# Designing a Nanobody Against a Thioesterase Domain-Containing Protein

The target is a thioesterase domain-containing protein from Alphaproteobacteria.

Target sequence: MTEKSAFTLLHPLRVRWAECDAQGIVFNVNYFLYFDVGMTEWLRALGFGGGAMLEFYTVHAEADYKGSARFDEMIHIGMRCARLGRTSMTLEAAIFRGDDVLTQGKLVYVHAEPKTQTKTPLPEDFVARVLEFEKTAPERG

Starting nanobody, numbered sequentially along the chain rather than by an antibody scheme: QVQLQESGGGLVQAGGSLRLSCAVSGITIRLYVMYWYRQAPGKQRELVAIILIFGLPFYADSAKGRFTISRDNTKNTVYLQMDNLKPEDTAVYYCNAKFEDDDYWGQGTQVTVSS

Here is the predicted structure of the unmutated complex.
Amino acid sequence: MTEKSAFTLLHPLRVRWAECDAQGIVFNVNYFLYFDVGMTEWLRALGFGGGAMLEFYTVHAEADYKGSARFDEMIHIGMRCARLGRTSMTLEAAIFRGDDVLTQGKLVYVHAEPKTQTKTPLPEDFVARVLEFEKTAPERG
Amino acid sequence: QVQLQESGGGLVQAGGSLRLSCAVSGITIRLYVMYWYRQAPGKQRELVAIILIFGLPFYADSAKGRFTISRDNTKNTVYLQMDNLKPEDTAVYYCNAKFEDDDYWGQGTQVTVSS
């Protein structure tokens, strides 16, 4: 079970009508939009916003839907790094309403040169910042 | 000024392929979710494909397995590769960029698929 306290990054977001179906329920695809928001804010919190975001690409994403977010609710997007590899990393994501988890996600990102999309090592200063930032040390490898 | 300029449309026989491009100026697309929509005569505009900021794509059922969305943030351009085209794919195709309150649209490019 993913607990809210496991996340250093918790980004608040008010659900807007554009994200919802006619009944005011968030479309499942828009939880991946929320994960992108979380990834953006996670990178920014580490000091790797702006141009550095161009160096990361999603290669795998999955979500387990446990409950539904509704129009105008306040949710929190949790993102944490669970694994650091040489050219890739795995982030765990969660969408909370209060302390209740609505959606859990697992996302794998690769670090790559933007023009060629050739995989490159995660920068050492980036890895160091992640290890300092996260409450639970990511697995290595 | 923000401008989204679609290109690559035209007339093609059923079973053929086209590659649409959406060249963007006035903003950098790196923080934008990019969309392709289409509108056939007498029909409502419908979503075709989405590509998220970090490259994760999603497709409408009518496009799955035949169409591929991609983005090149260094060229500020989004693409839609359309394979195995059907007459039902005939429509004006629109590029759309969204981030927070920004919602920018292109003027569209016509795709016509003849049998």

All structures and changes in binding described here come from computation, not experiment.

## CDR3 and CDR1 along the target helix

The first mutant, F99Y, comes out ahead of the starting design in the prediction. The nanobody's Phe99, in CDR3, has no stable contact with the target, whereas tyrosine lightly grazes Val37, Thr40 and Glu41 on a target helix. The added hydroxyl plausibly suits this partly polar patch. Elsewhere, the nanobody's Arg30 gives up target Leu54 for a salt bridge with Glu55, and its Glu100 comes near the like-charged Glu41. This mutant becomes the parent sequence.

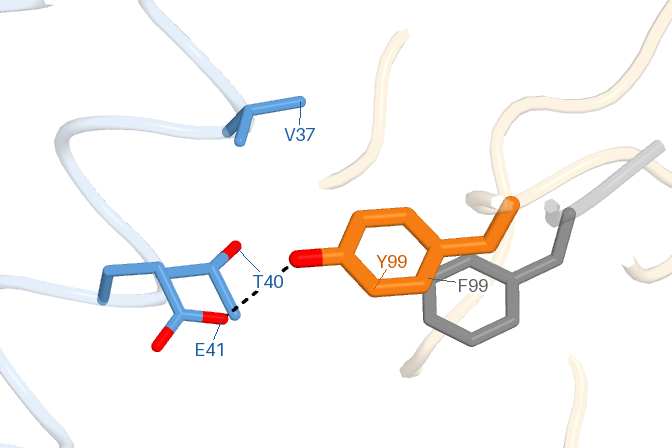
F99Y beside target Val37, Thr40 and Glu41, with the old side chain in gray, the new one in orange and target residues in blue. Only one of the repeated predictions is pictured each time, with dashes for its possible hydrogen bonds; a bond that most other predictions lack is treated as absent in the text.

Y35R, in CDR1, ranks lower than the parent sequence and is dropped. Tyrosine and arginine both make only glancing contact with target Leu33, so the contacts do not explain the loss. A bulky charged group may be awkward beside this nonpolar side chain.

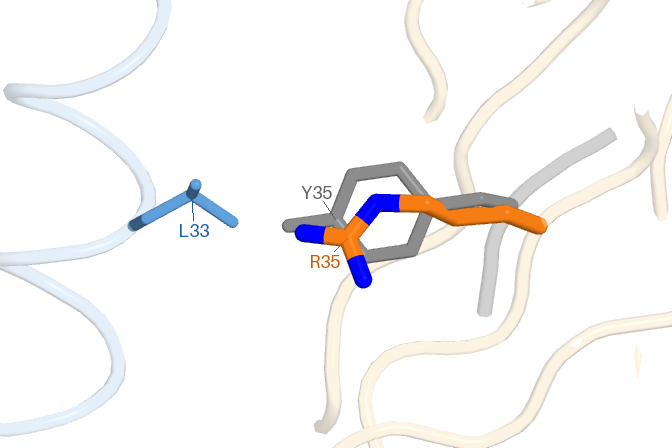
Y35R near target Leu33.

The CDR1 substitution V33F is predicted to be helpful. The nanobody's Val33 rests against target Leu33 alone, while phenylalanine extends to Asp36 and Val37 as well. The larger ring probably buries more of the helix surface, enough to outweigh the contacts that the nanobody's Leu56 loses with target Phe32 and Ala61. The parent sequence now carries V33F and F99Y.

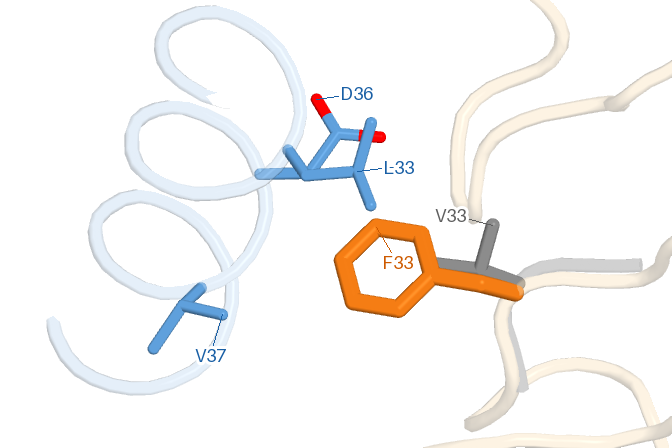
V33F with target Leu33, Asp36 and Val37.

## CDR2 and the edges of the interface

I53D, in CDR2, falls far behind in the prediction and is discarded. The nanobody's Ile53 makes a backbone hydrogen bond to target Asp36, and aspartate instead brings a negative charge close to that carboxylate. The nanobody shifts, its Phe54 loses a backbone hydrogen bond to Asp36, and its Phe33 leaves target Val37. Repulsion is a likely contributor: an acidic group that accepts backbone hydrogen bonds from a loop is a poor neighbor for a second acid.

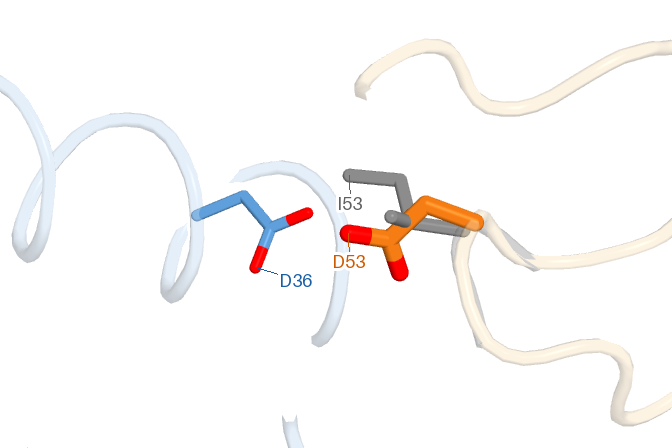
I53D and target Asp36, with the earlier nanobody superimposed on the new pose.

D101E is predicted to be harmless, but offers no gain and is not kept. In the parent sequence, Asp101 of CDR3 only brushes target Arg16, and the longer glutamate finds no lasting partner. The salt bridge that Asp101 forms with Arg16 in the starting model has already faded, so there appears to be little to lose.

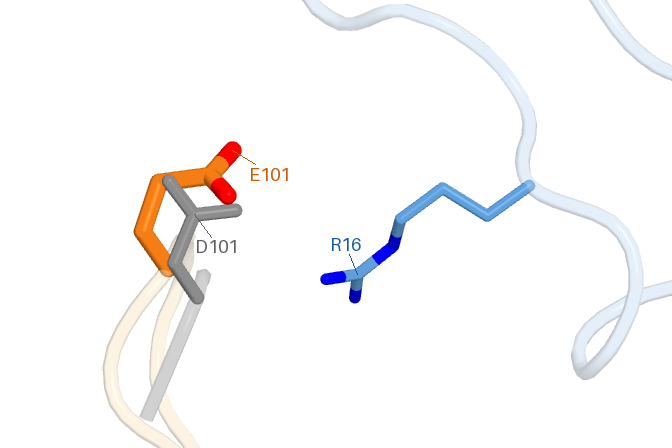
D101E near target Arg16.

The Y35K mutant ranks about level with the parent sequence, which stays in place. Lysine loses the tyrosine's faint contact with target Leu33, and the nanobody's Lys98 comes near the like-charged target Arg16. Since lysine is tolerated here, positive charge alone cannot account for the arginine result. The bulk or shape of the guanidinium group may matter more.

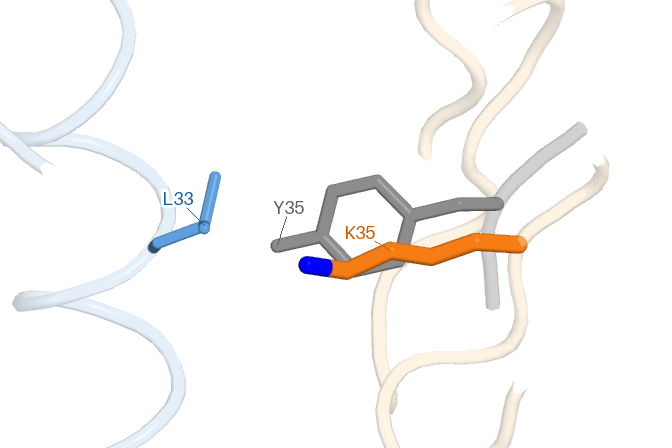
Y35K near target Leu33.

F58R underperforms badly in silico and is set aside. The nanobody's Phe58, on the CDR2 side, lies against target Val29 and Phe32. Arginine leaves this hydrophobic patch and only skims Glu113 and Lys115 as the nanobody moves. The contact between framework Thr74 and target Pro114 disappears, as does the hydrogen bond that the nanobody's Tyr99 makes to target Glu41 in the parent sequence. A charged group is costly to bury against nonpolar residues, which may be why the pose changes.

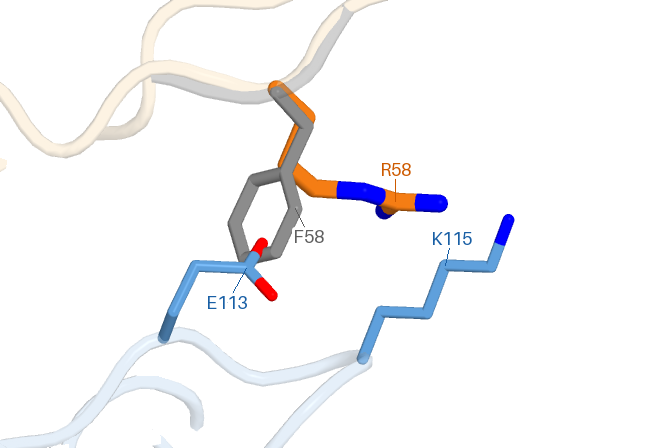
F58R with target Glu113 and Lys115, the earlier nanobody overlaid on the new pose.

Y99I also ranks much lower, so tyrosine stays. In the parent sequence, this CDR3 tyrosine sits against target Val37 and Thr40 and hydrogen-bonds to Glu41. Isoleucine keeps none of these contacts, and new ones from the nanobody's Ile53 and Phe54 to target Thr40 do not make up the deficit. A short, branched side chain probably lacks both the reach and the polar tip that suit this site.

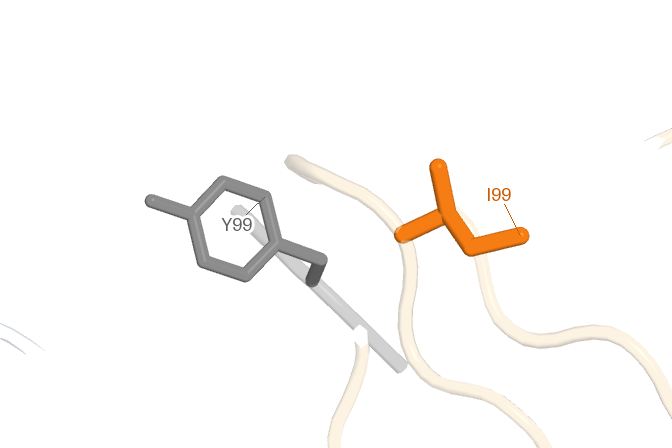
Y99I, with the earlier nanobody superimposed on the new pose and no target residue near enough to draw.

The CDR2 substitution L52Y is predicted to be very harmful and is not carried forward. The nanobody's Leu52 nestles among target Phe32, Leu33 and Asp36. With tyrosine, the prediction yields no reliable binding arrangement, so new contacts cannot be assigned. One reasonable inference is that the space fits leucine and cannot hold a long, rigid ring.

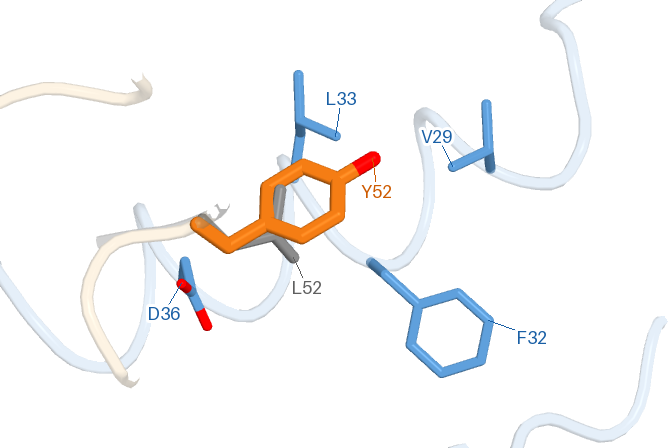
L52Y placed on the earlier design's pose, with target Val29, Phe32, Leu33 and Asp36.

F58M neither gains nor loses appreciably in the prediction, and the parent sequence keeps its phenylalanine. Methionine preserves the contacts with target Val29 and Phe32 and also reaches Leu33. Taken with the arginine mutant, this suggests that the patch needs a sizable nonpolar partner, which does not have to be aromatic.

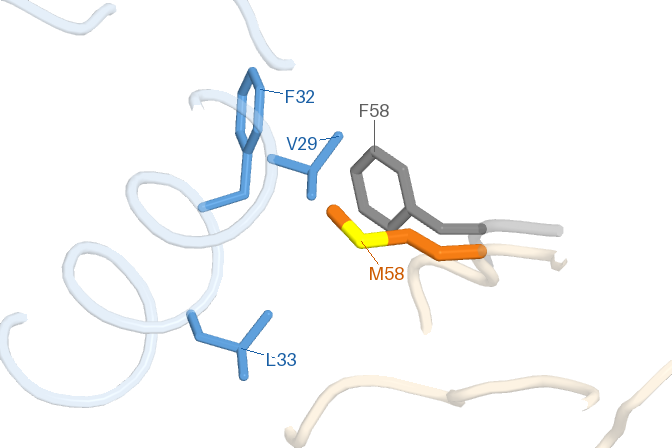
F58M against target Val29, Phe32 and Leu33.

I53H comes out far behind the parent sequence in the prediction and is dropped. Histidine retains the isoleucine's backbone hydrogen bond to target Asp36, lies against Asp36 and Thr40, and adds a hydrogen bond to Thr40. However, the nanobody's Phe54 loses its backbone bond to Asp36, and Arg30 and Leu31 of CDR1 lose their hold on target Met53. Both aspartate and histidine at position 53 thus cost the neighboring bond to Asp36. Isoleucine may serve mainly to keep the loop correctly seated, something extra local contacts cannot replace.

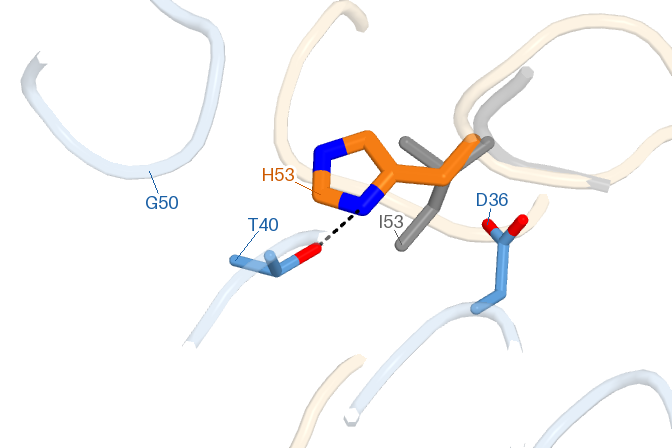
I53H with target Asp36, Thr40 and Gly50.

## CDR1 and CDR3 on either side of the core

L31V leaves the predicted ranking essentially unchanged and is not adopted. The nanobody's Leu31, in CDR1, touches target Met53, while the smaller valine touches Ala52. The nanobody's Arg30 likewise moves to Ala52, giving up its hydrogen bond to the Met53 backbone. This glycine-rich target loop seems able to meet CDR1 in more than one way.

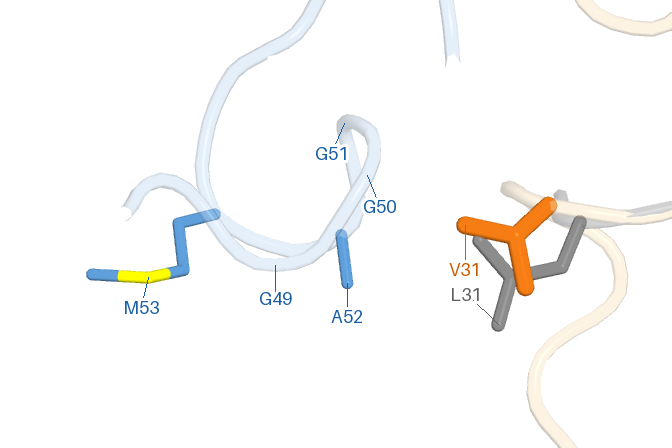
L31V beside the target stretch Gly49, Gly50, Gly51, Ala52 and Met53.

Y99K is predicted to be harmless, though it does not displace the parent sequence. Lysine holds none of the tyrosine's contacts with target Val37, Thr40 and Glu41. Meanwhile, CDR1 trades target Met53 for Gly51 and Ala52, and the nanobody's Ile53 reaches target Thr40. The contacts do not explain why lysine fares so much better than isoleucine. Its long, positively charged side chain may be comfortable near Glu41 even without a fixed salt bridge.

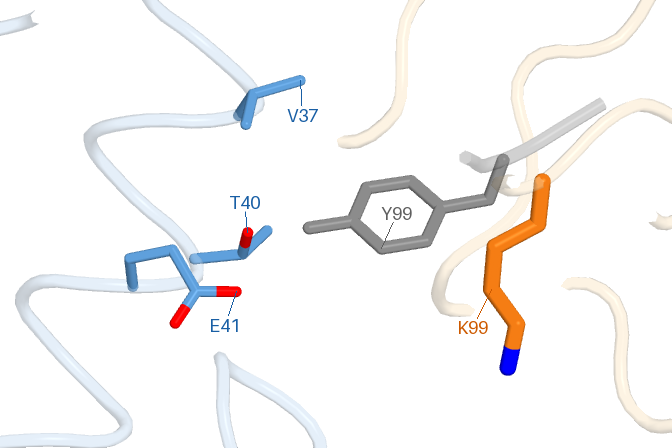
Y99K near target Val37, Thr40 and Glu41.

D101L performs much like the parent sequence in silico and is not retained. Leucine, like aspartate, makes only marginal contact with target Arg16. Because the acid can be lengthened or removed with little effect, this CDR3 position probably contributes little to predicted binding.

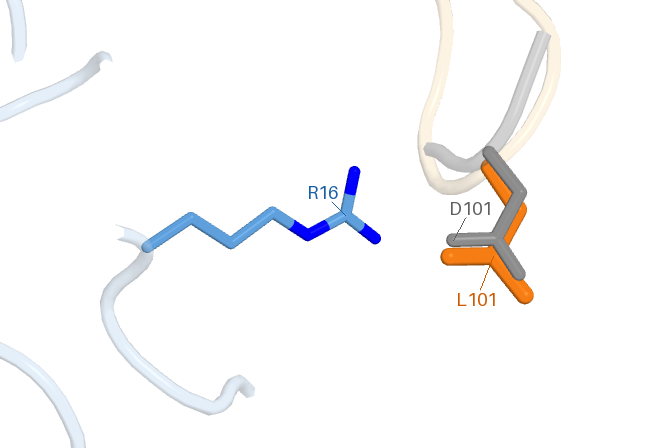
D101L near target Arg16.

The F33Y mutant ranks lower, and phenylalanine remains in CDR1. Tyrosine keeps the ring's contacts with target Leu33 and Asp36 and adds a hydrogen bond to the Leu33 backbone, but it no longer touches Val37. The nanobody's Tyr99 also loses its bond to target Glu41, although its Leu56 regains target Phe32 and Ala61. Accommodating the hydroxyl may draw the ring away from its best fit. The same added hydroxyl is therefore favored at position 99 and disfavored at position 33.

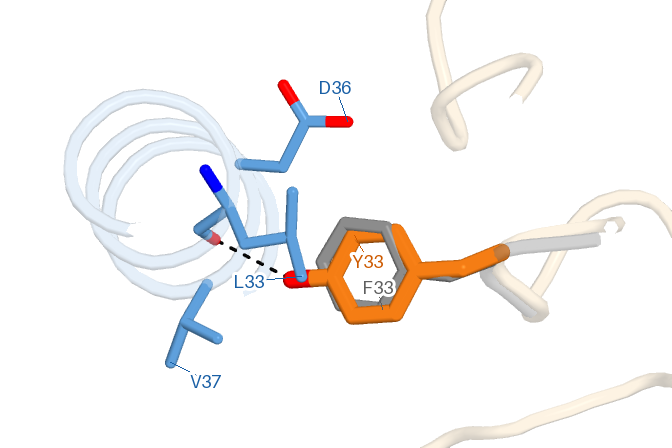
F33Y with target Leu33, Asp36 and Val37.

Y35T outperforms the parent sequence in silico and is kept. Threonine gives up the tyrosine's slight contact with target Leu33 and makes no persistent contact of its own. The differences lie elsewhere in CDR1, where Arg30 and Leu31 leave target Met53, both settling against Ala52 and Leu31 also against Gly51. A similar rearrangement occurs in mutants that gain nothing, so it cannot fully explain the result. The smaller side chain may give nearby nanobody residues more room.

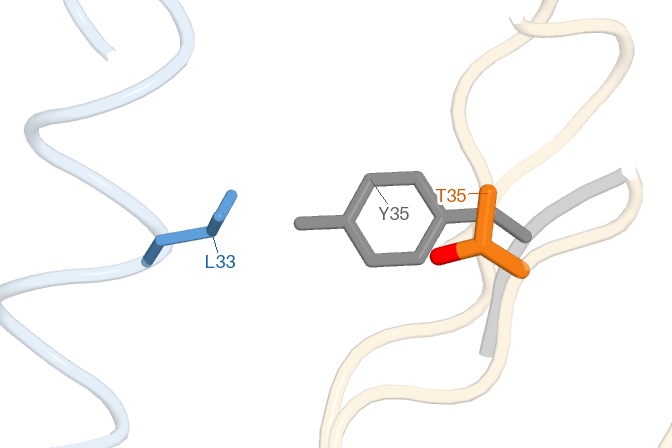
Y35T near target Leu33.

## The assembled interface

The best design combines V33F, Y35T and F99Y. It ranks far higher than the starting nanobody in the prediction, and its interface is modelled with confidence.

Final sequence: QVQLQESGGGLVQAGGSLRLSCAVSGITIRLYFMTWYRQAPGKQRELVAIILIFGLPFYADSAKGRFTISRDNTKNTVYLQMDNLKPEDTAVYYCNAKYEDDDYWGQGTQVTVSS

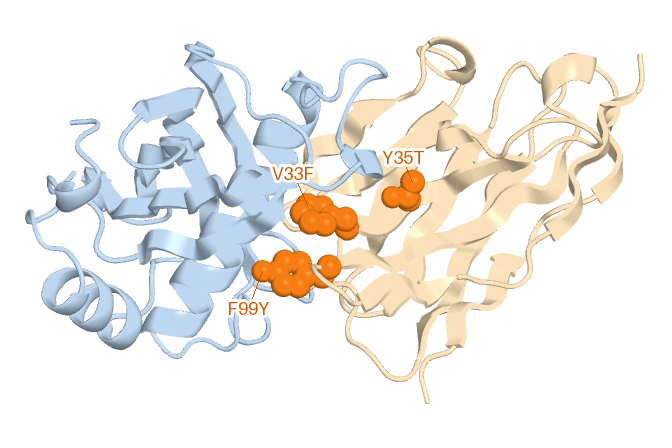
The final complex, with the target in pale blue, the nanobody in pale orange and the side chains that differ from the start as orange spheres.

## What the target wants from a binder

The predictions favor nonpolar side chains of the right size along the target helix from Val29 to Val37. Phenylalanine suits nanobody position 33, leucine suits position 52, and either phenylalanine or methionine suits position 58. Tyrosine at 33 or 52 and arginine at 58 are to be avoided.

At the center, the models favor keeping the CDR2 backbone hydrogen-bonded to target Asp36, with Ile53 in place of an acid or a histidine. The nanobody's Phe54 also bonds to the backbone of target Thr58 and sets its ring among Met39, Leu43, Phe56 and Tyr109. It is never substituted, so its importance is inferred from the structure alone, as is that of the salt bridge from the nanobody's Arg30 to target Glu55.

Near target Glu41, the predictions prefer a long side chain with a polar end at nanobody position 99: tyrosine or lysine does well, phenylalanine less well and isoleucine poorly. Position 35 does best with the small threonine and worst with arginine, while positions 31 and 101 accept the substitutions tried. Throughout, the predictions favor preserving the hydrophobic fit and the bonds to Asp36 over adding a hydrogen bond that disturbs them.